The target is the bacterial sulfur carrier protein CysO: MSVNVRIPTILRTYTGGQAEVPAEGSTLAEVIESLEKNHPGIAARVLDDQGKLRRFVNVYVNDDDVRFEQGLDTATPQGAGVSIIPAVAGG

The starting antibody Fv, numbered sequentially along each chain: VH: EVQLLESGGGVVQPGGSLRLSCAASGFTFSTDPMNWVRQAPGRGLEWVSAISPNSVNIYYADSVKGRFTISRDNSKNTLYLQMNSLRAEDTAVYYCAKEPDYLRLLNGEGESDYWGQGTLVTVSS VL: DIVMTQSPLSLPVTPGEPASISCRSSQSLLDDDGLNLLDWYLQKPGQSPQLLIYLASYRFSGVPDRFSGSGSGTDFTLKISRVEAEDVGVYYCMQSLQYPYTFGQGTRLEIK

Backbone model:
């Protein structure tokens, strides 16, 4: 499955400044693995040391918040849009 | 403990070359983008160059483009700056620096933004 | 290139009094997620720069709460509510929105 991943500005140092990058995977977990292969360091910013999504990192697959789906097991169909969005604490 | 130790500075004539090294420890060097930043004596900070973890994305300040080459060896946890065609205006303390990890910081994971102690490069006749 | 302009460049302060440093960028540093890619560094005499404030308003770990950052877009402020002798040094703002990363000229804070 080929998907497009939207990268927040604070992670674009890992993607050469690209706001969107292609990735491969049939689940979000596989998509993150694909991102790490091509953009080393990015998985450690999105996942904690137990391999779970960090608490203040939101991920959407076609506008669905994966925390209300199957989390990292959420399906990523062909052409899906995946968005990584930092949770902003009030300031 | 994160540590960054620069070396290779010295005195060189205009047109000469130097290679700076930065030995890294206390973090996973291979997954972090790295930077060189310099400071001329009595002057402000100037970003010089950056390199991505896999060396695919490399950036230079216009003032050094074509003369300096940044590189890294992840198997040795070492960052390099090859400086050629040196000019008097390249005289500075050169720092190697790891960038703030904003997502870890926002999530309350107190990873440091870390700079080495710097190494002095003097370009004079 | 994004030009970062600081004022004042020299800031003599009486101990115990507040201090305020302005930083202006030539274009907005606000990203689509509502974050301002603006950091503040302090370089104490004889030392390497150290991070004080990240993303305009967040204090780095161990930074005293007398330091605060504010602002958005193109106008940013660093405030020290009560200056102490240990706060002496040069303060820099830096944008990390895009390469090349750029610094303000620096503000030298001194005890008068």
């Amino acid at each position: 499955m080929s998907v497009n991943v939207r990268i927040p500005t604070i992670l674009r140092t890992y993607t050469g400044g690209q706001a969107e990058v292609p990735a491969e995977g049939s689940t979000l977990a596989e998509v993150i693995e694909s991102l790490e292969k091509n953009h080393p360091g990015i998985a450690a910013r999105v996942l904690d040391d137990q391999g779970k999504l960090r608490r203040f990192v939101n991920v959407y697959v076609n506008d669905d918040d994966v925390r209300f789906e199957q989390g990292l097991d959420t399906a990523t169909p062909q052409g899906a849009g995946v968005s990584i969005i930092p949770a902003v604490a009030g300031g | 403990e994160v540590q960054l130790l620069e070396s290779g500075g010295g005195v060189v004539q205009p047109g000469g070359s130097l290679r700076l090294s930065c030995a890294a420890s206390g973090f996973t060097f291979s997954t972090d983008p790295m930077n060189w930043v310099r400071q001329a004596p009595g002057r402000g900070l100037e970003w010089v160059s950056a390199i991505s973890p896999n060396s695919v994305n490399i950036y230079y300040a216009d003032s050094v483009k074509g003369r300096f080459t940044i590189s890294r060896d992840n198997s040795k946890n070492t960052l390099y700056l090859q400086m050629n065609s040196l000019r008097a205006e390249d005289t500075a303390v050169y720092y190697c620096a790891k960038e703030p990890d904003y997502l870890r910081l926002l999530n309350g994971e107190g990873e440091s933004d870390y700079w080495g102690q710097g190494t002095l490069v003097t370009v004079s006749s | 290139d994004i030009v970062m302009t600081q004022s004042p460049l020299s800031l003599p302060v009486t101990p115990g009094e507040p201090a305020s440093i302005s930083c202006r960028s030539s274009q907005s540093l606000l990203d689509d997620d509502g974050l301002n890619l603006l950091d503040w560094y302090l370089q104490k005499p004889g030392q390497s720069p150290q991070l004080l404030i990240y993303l305009a308003s967040y204090r780095f770990s161990g930074v005293p709460d007398r330091f605060s950052g504010s602002g958005s877009g193109t106008d940013f402020t660093l405030k020290i509510s009560r200056v102490e002798a240990e706060d002496v040094g040069v303060y820099y703002c830096m944008q990390s929105l895009q390469y090349p990363y750029t610094f303000g000229q620096g503000t030298r804070l001194e005890i008068k």

All structures and effects on binding here are a model's predictions, not measurements.

## Mutant 1

The replacements are N to Y at VH position 57, R to Q at VH 104 and D to E at VL 32. N57 hydrogen-bonds to the target's G16 backbone, R104 lies against target R54, and D32 grazes target R6.

Relative to the starting design, predicted binding improves, and this mutant becomes the parent. Y57 covers target Y14, T15 and G16 and hydrogen-bonds to Q18. Q104 removes a like-charge pairing, while E32 reaches target T9 and forms a salt bridge with R12. Less positive charge and a longer acid plausibly suit this arginine-rich surface, though no replacement is isolated.

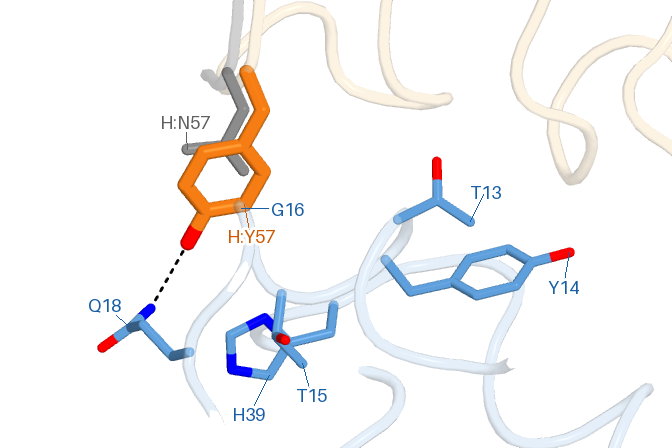
VH N to Y at position 57 beside target Y14, T15, G16 and Q18, with the old side chain gray, the new one orange and the target blue. Here and below, any dashes link polar atoms that lie close in one sampled model; the text counts only contacts that most of the models share.

## Mutant 2

VH takes T to S at position 31 and L to H at 103. T31 rests on target G41, and L103 nestles among target I10, L11, R45 and V57.

Predicted affinity declines. S31 makes only glancing contact, and H103 bonds to the target's R45 backbone but loses I10. A polar ring may fit this largely nonpolar site poorly.

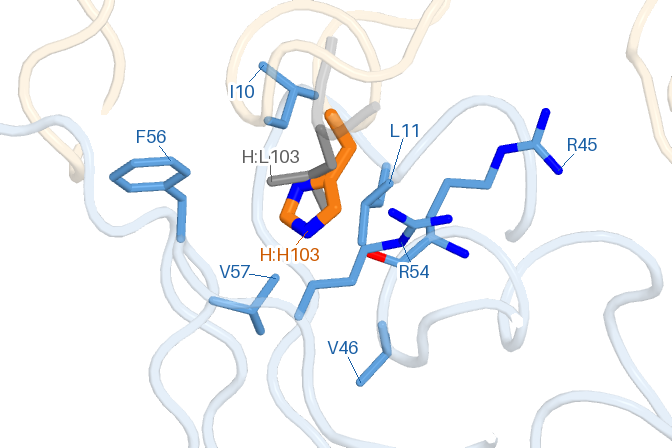
VH L to H at position 103, with target I10, L11, R45 and V57.

## Mutant 3

VH takes L to N at position 106 and N to R at 107. L106 brushes target F56, while N107 lies against R54 and F56.

The model indicates a decline from the parent. N106 has no lasting contact, R107 keeps only F56, and VH L103 loses target L11, R45 and V57. An added positive charge near the target's arginines may displace the loop.

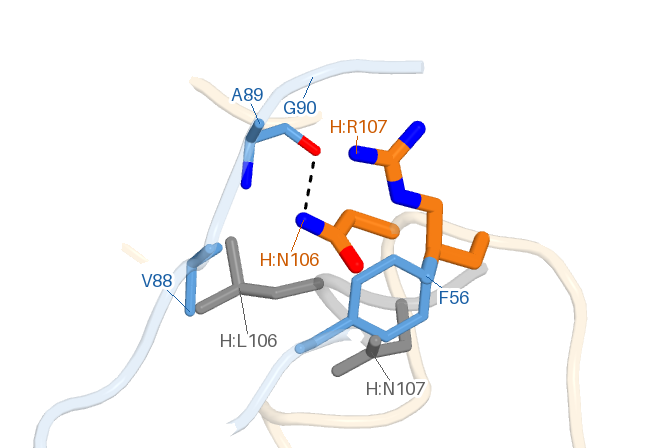
VH N to R at position 107 and L to N at 106 near target F56 and V88, with the old binder overlaid on the new pose.

## Mutant 4

The replacements are Q to E at VH position 104 and Y to M at VL 58. Q104 skims target A44, R45 and R54, and Y58 skims V88.

Introducing them leaves predicted affinity about unchanged, so the parent stays. E104 forms a salt bridge with target R45, but M58 has no stable contact and VH Y59 loses its bond to target G16. An extra salt bridge evidently need not bring a net gain.

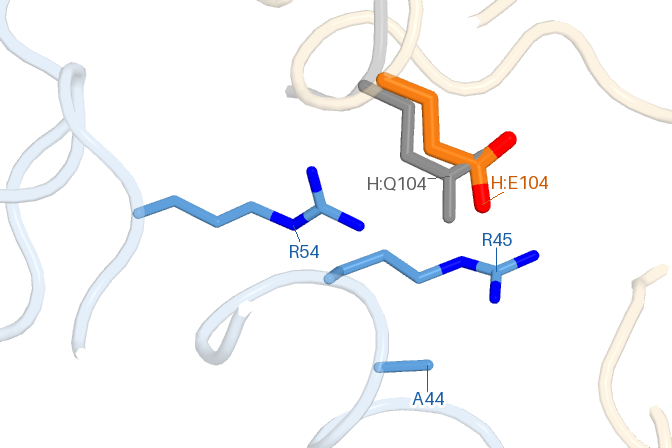
VH Q to E at position 104, with target A44, R45 and R54.

## Mutant 5

VL takes Y to W at position 58 and L to G at 97. The old residues only graze target V88 and T9, respectively.

Computed binding stays level with the parent. W58 finds no lasting partner, and G97 remains marginal at T9. Both positions seem too peripheral for size to matter much.

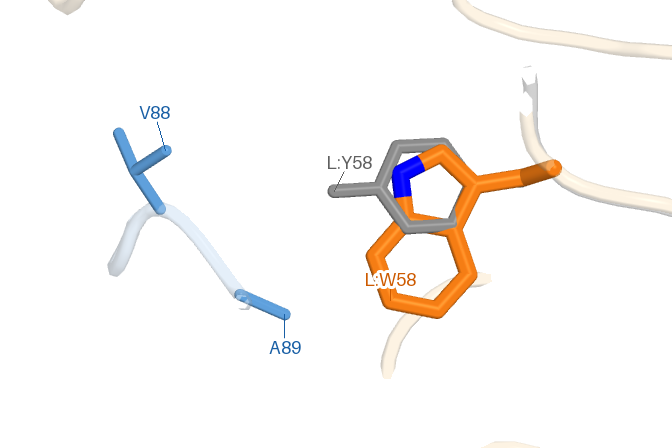
VL Y to W at position 58, near target V88 and A89.

## Mutant 6

VH takes T to S at position 31, P to Y at 53 and Y to R at 57. T31 touches target G41, P53 sits on Y14 and P40, and Y57 spans Y14 to G16 and bonds to Q18.

Predicted affinity falls sharply. Y53 meets target N38, H39 and P40, R57 keeps only G16, and S31 makes little contact. Both CDR-H2 replacements give up target Y14, and that combined loss may explain the drop.

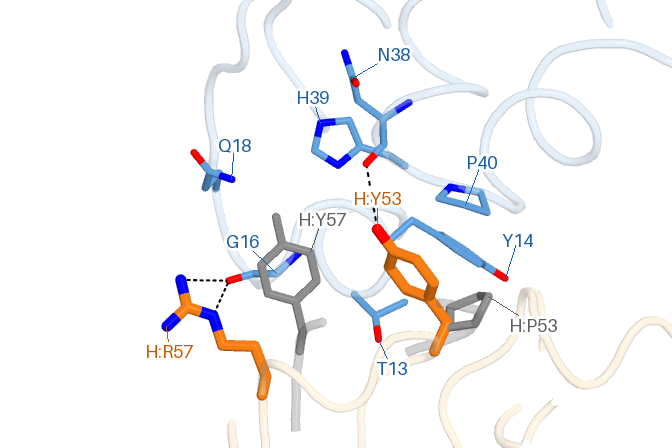
VH Y to R at position 57 and P to Y at 53, with target Y14, G16, N38, H39 and P40.

## Mutant 7

The replacements are Y to S at VH position 57 and L to F at VL 35. Y57 lies along target Y14 to G16, and L35 covers target I10, P86 and V88.

The prediction shows no real departure from the parent. F35 keeps the same nonpolar partners. S57 nearly loses contact and VH P53 leaves target Y14, while VH N54 gains a bond to the target's N38 backbone. Either Y57 is dispensable or the other changes compensate.

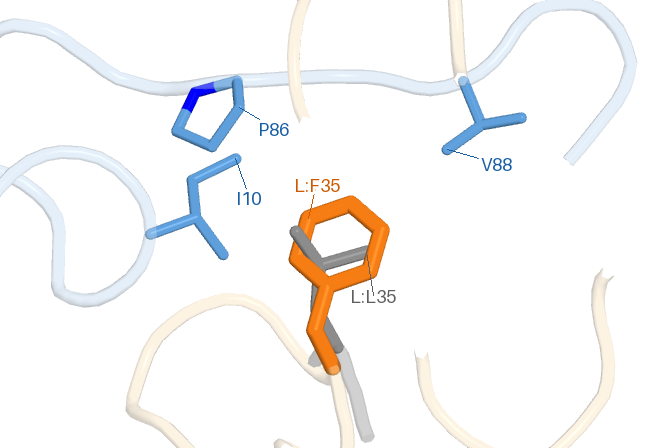
VL L to F at position 35, with target I10, P86 and V88.

## Mutant 8

VH takes T to W at position 31 and N to M at 54. The old residues rest on target G41 and P40, respectively.

Introducing the pair lowers predicted affinity. W31 moves to target A44 and bonds to R45 through its backbone, M54 stays on P40, and VL L37 loses target I10. Added bulk may shift the fit, but the contacts give no clear cause.

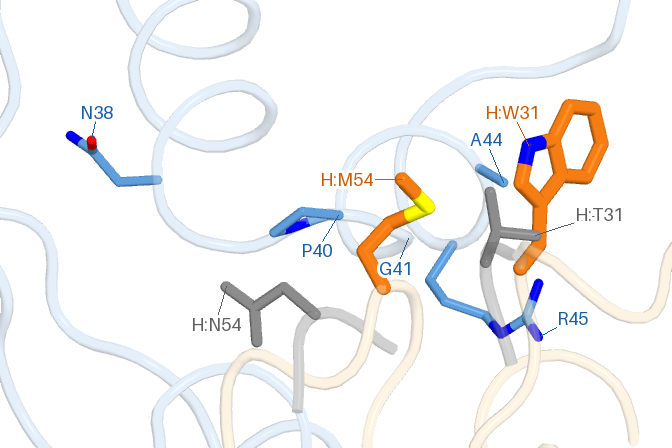
VH T to W at position 31 and N to M at 54, with target P40, G41, A44 and R45.

## Mutant 9

The replacements are Y to F at VH position 57, Y to K at VH 102 and D to S at VL 33. Y57 lies on target Y14 to G16 and bonds to Q18, Y102 touches I10, and D33 touches P86.

Against the parent, modelled binding deteriorates greatly. F57 keeps its packing without the hydrogen bond, S33 keeps P86, and K102 makes no sustained contact. Trading aromatic cover of target I10 for a positive charge is a likely cause, though an unproven one.

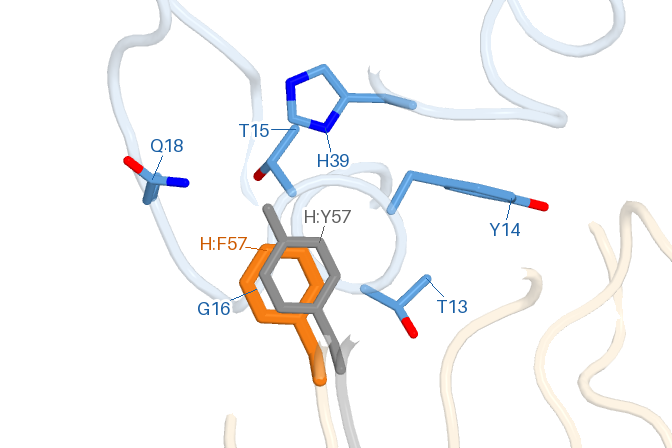
VH Y to F at position 57, with target Y14, T15, G16 and Q18.

## Mutant 10

The replacements are D to Y at VH position 101 and D to A at VL 31. D101 forms a salt bridge with target R45, and D31 touches T9.

Predicted affinity holds steady. Y101 still lies against R45, and A31 against T9. Neither acid appears essential, perhaps because packing makes up for the lost charge.

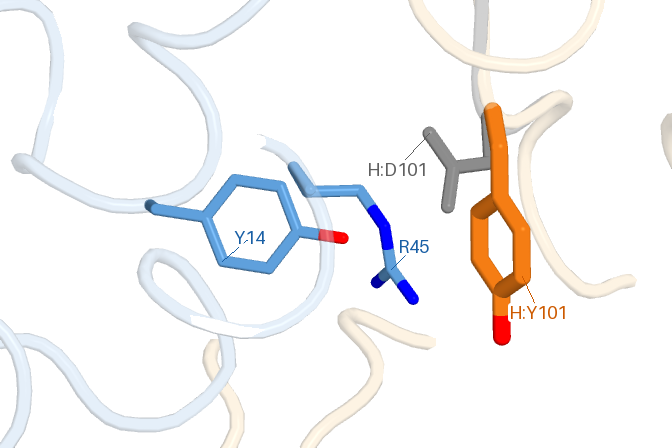
VH D to Y at position 101, with target Y14 and R45.

## Mutant 11

The replacements are Y to F at VH position 57, L to Q at VH 103 and L to M at VL 97. Y57 contacts target Y14 to G16 and Q18, L103 contacts I10, L11, R45 and V57, and L97 grazes T9.

The model finds little difference from the parent. F57 shifts toward target H39, and M97 stays marginal. Q103 loses L11 but keeps the other partners and bonds to the target's F56 backbone, so a flexible polar chain seems acceptable here. Tolerance of F57 also points to the other replacements in mutant 9.

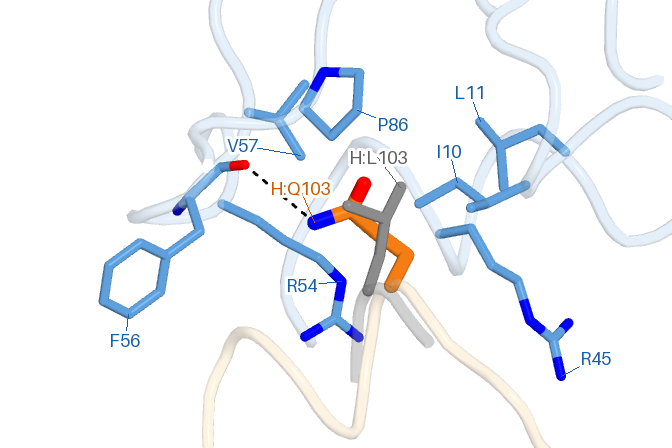
VH L to Q at position 103, with target I10, L11, R45, F56 and V57.

## Mutant 12

VH takes T to E at position 31 and D to E at 32. T31 touches target G41, and D32 forms a salt bridge with R45.

Introducing both raises predicted affinity, making this the new parent. E32 keeps the bridge, and E31 keeps G41 despite approaching the like-charged target E36. More negative charge near R45 may help, but the contacts themselves reveal little.

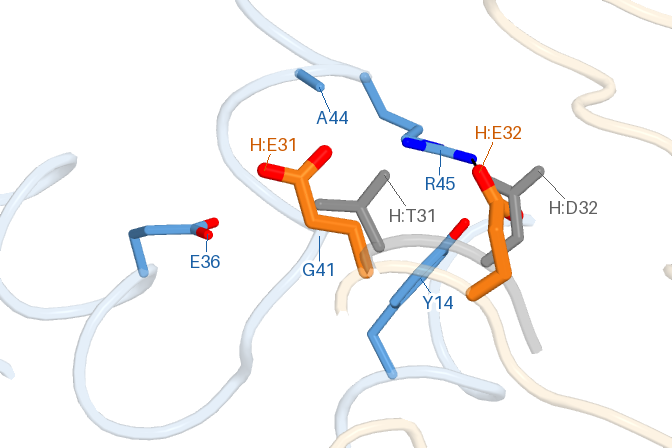
VH T to E at position 31 and D to E at 32, with target E36, G41 and R45.

## Mutant 13

VH takes P to L at position 33 and N to S at 107. P33 sits on target T13 and Y14, and N107 touches F56 and bonds to its backbone.

Predicted binding improves on the parent, and both replacements carry forward. L33 keeps T13 and Y14, while S107 makes only light contact. VH E31 moves away from target E36 to A44 and R45. Leucine may fill the space better, and relief of repulsion may contribute.

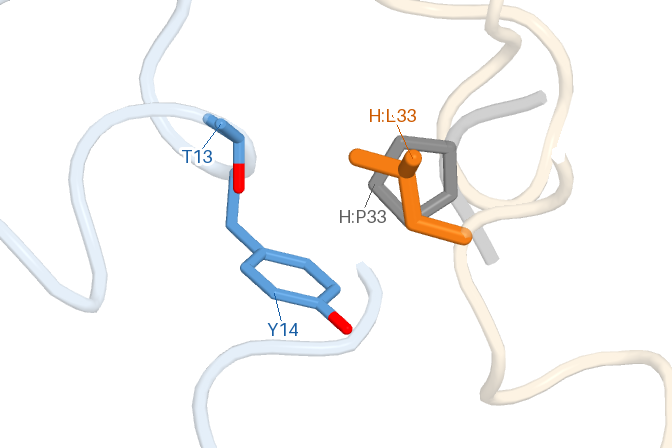
VH P to L at position 33, with target T13 and Y14.

## Mutant 14

VH takes P to V at position 53 and N to S at 54. P53 contacts target Y14, P40 and G41, and N54 contacts P40.

Computed affinity declines. S54 keeps P40, but V53 loses Y14, and VH D101 no longer packs against target R45. Proline's rigid ring may help shape CDR-H2 for this surface.

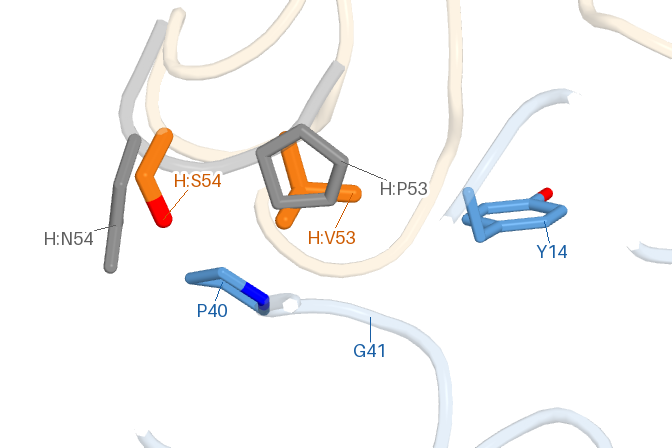
VH P to V at position 53 and N to S at 54, with target Y14, P40 and G41.

## Mutant 15

The replacements are L to F at VH position 103 and D to M at VL 31. L103 sits among target I10, L11, V57 and P86, and D31 touches T9.

The prediction is a large decline from the parent. F103 adds target F56 and M31 adds I10, yet VL D33 loses its salt bridge to target R6, and CDR-H2 loses some contact with P40 and G41. The larger side chains may crowd the interface, which would fit the poor result with histidine at 103.

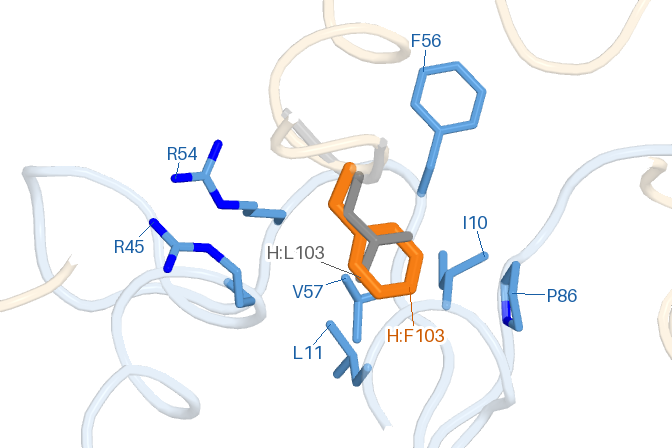
VH L to F at position 103, with target I10, L11, F56, V57 and P86.

## Mutant 16

The replacements are E to D at VH position 32 and Y to Q at VL 99. E32 pairs with target R45, and Y99 rests on T13.

Introducing them leaves expected affinity much the same, and the parent is retained. D32 keeps the salt bridge, and Q99 hydrogen-bonds to T13. Either acid seems adequate, hinting that position 31 matters more in mutant 12.

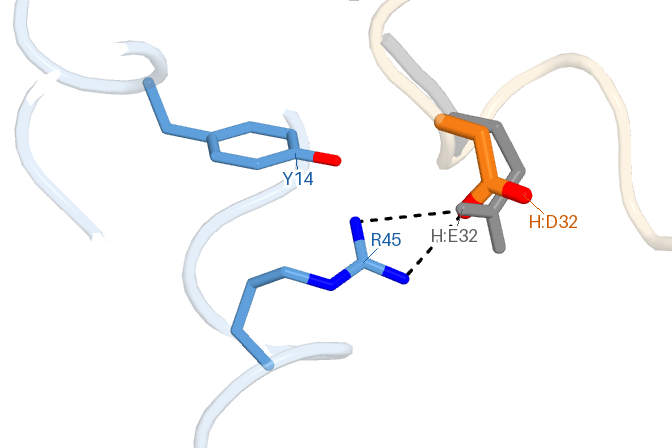
VH E to D at position 32, with target Y14 and R45.

## Mutant 17

The replacements are P to A at VH position 53, G to D at VL 34 and Y to H at VL 58. P53 contacts target Y14, P40 and G41, while G34 and Y58 graze G90 and V88, respectively.

Relative to the parent, predicted binding deteriorates. A53 keeps only P40, D34 has no stable contact, and H58 remains marginal. VL D33 also loses its bridge to target R6. Losing proline is again a plausible cause.

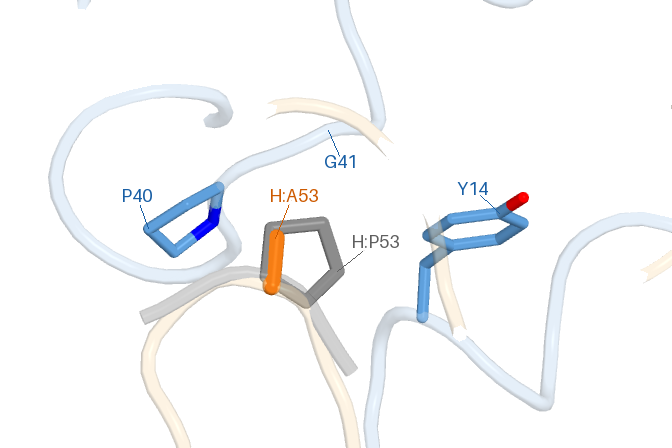
VH P to A at position 53, with target Y14, P40 and G41.

## The final design and the target's preferences

Mutant 13 is the best overall, with a confidently modelled interface and predicted binding far better than the start. It carries VH E31, E32, L33, Y57, Q104 and S107, plus VL E32.

Its sequence is: VH: EVQLLESGGGVVQPGGSLRLSCAASGFTFSEELMNWVRQAPGRGLEWVSAISPNSVYIYYADSVKGRFTISRDNSKNTLYLQMNSLRAEDTAVYYCAKEPDYLQLLSGEGESDYWGQGTLVTVSS VL: DIVMTQSPLSLPVTPGEPASISCRSSQSLLDEDGLNLLDWYLQKPGQSPQLLIYLASYRFSGVPDRFSGSGSGTDFTLKISRVEAEDVGVYYCMQSLQYPYTFGQGTRLEIK

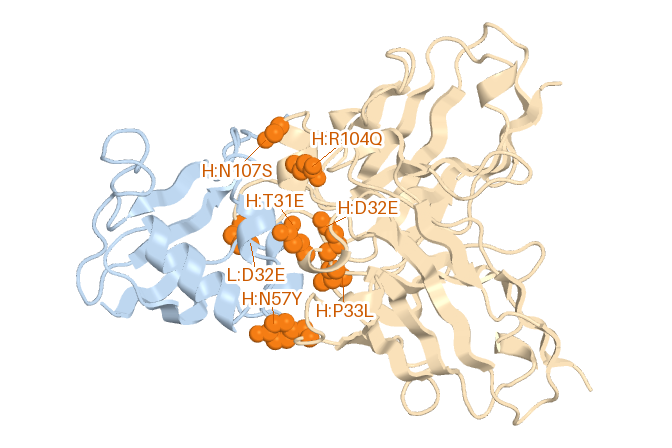
The whole final complex, with the target pale blue, the binder pale orange and side chains that differ from the start as orange spheres.

The predictions favor nonpolar cover of the target patch formed by I10, L11, V57 and P86, supplied by VH Y102 and L103 and VL L35 and L37. VH 103 suits leucine and tolerates glutamine. Around target T13, Y14 and P40, they favor leucine at VH 33 and proline at VH 53. Tyrosine fits VH 57, but appears replaceable.

They also favor acids facing the target's arginines: VH E32 and D101 at R45, VH D101 and E109 at R54, and VL E32 and D33 toward R6 and R12. Not every salt bridge is needed, and VH 104 accepts a neutral or acidic residue. Glutamate is the favored choice at VH 31.

The changes to avoid are new positive charges, rings at VH 103, serine or tryptophan at VH 31, and replacement of VH P53. Each appears only in mutants predicted to bind less well, though always alongside other replacements.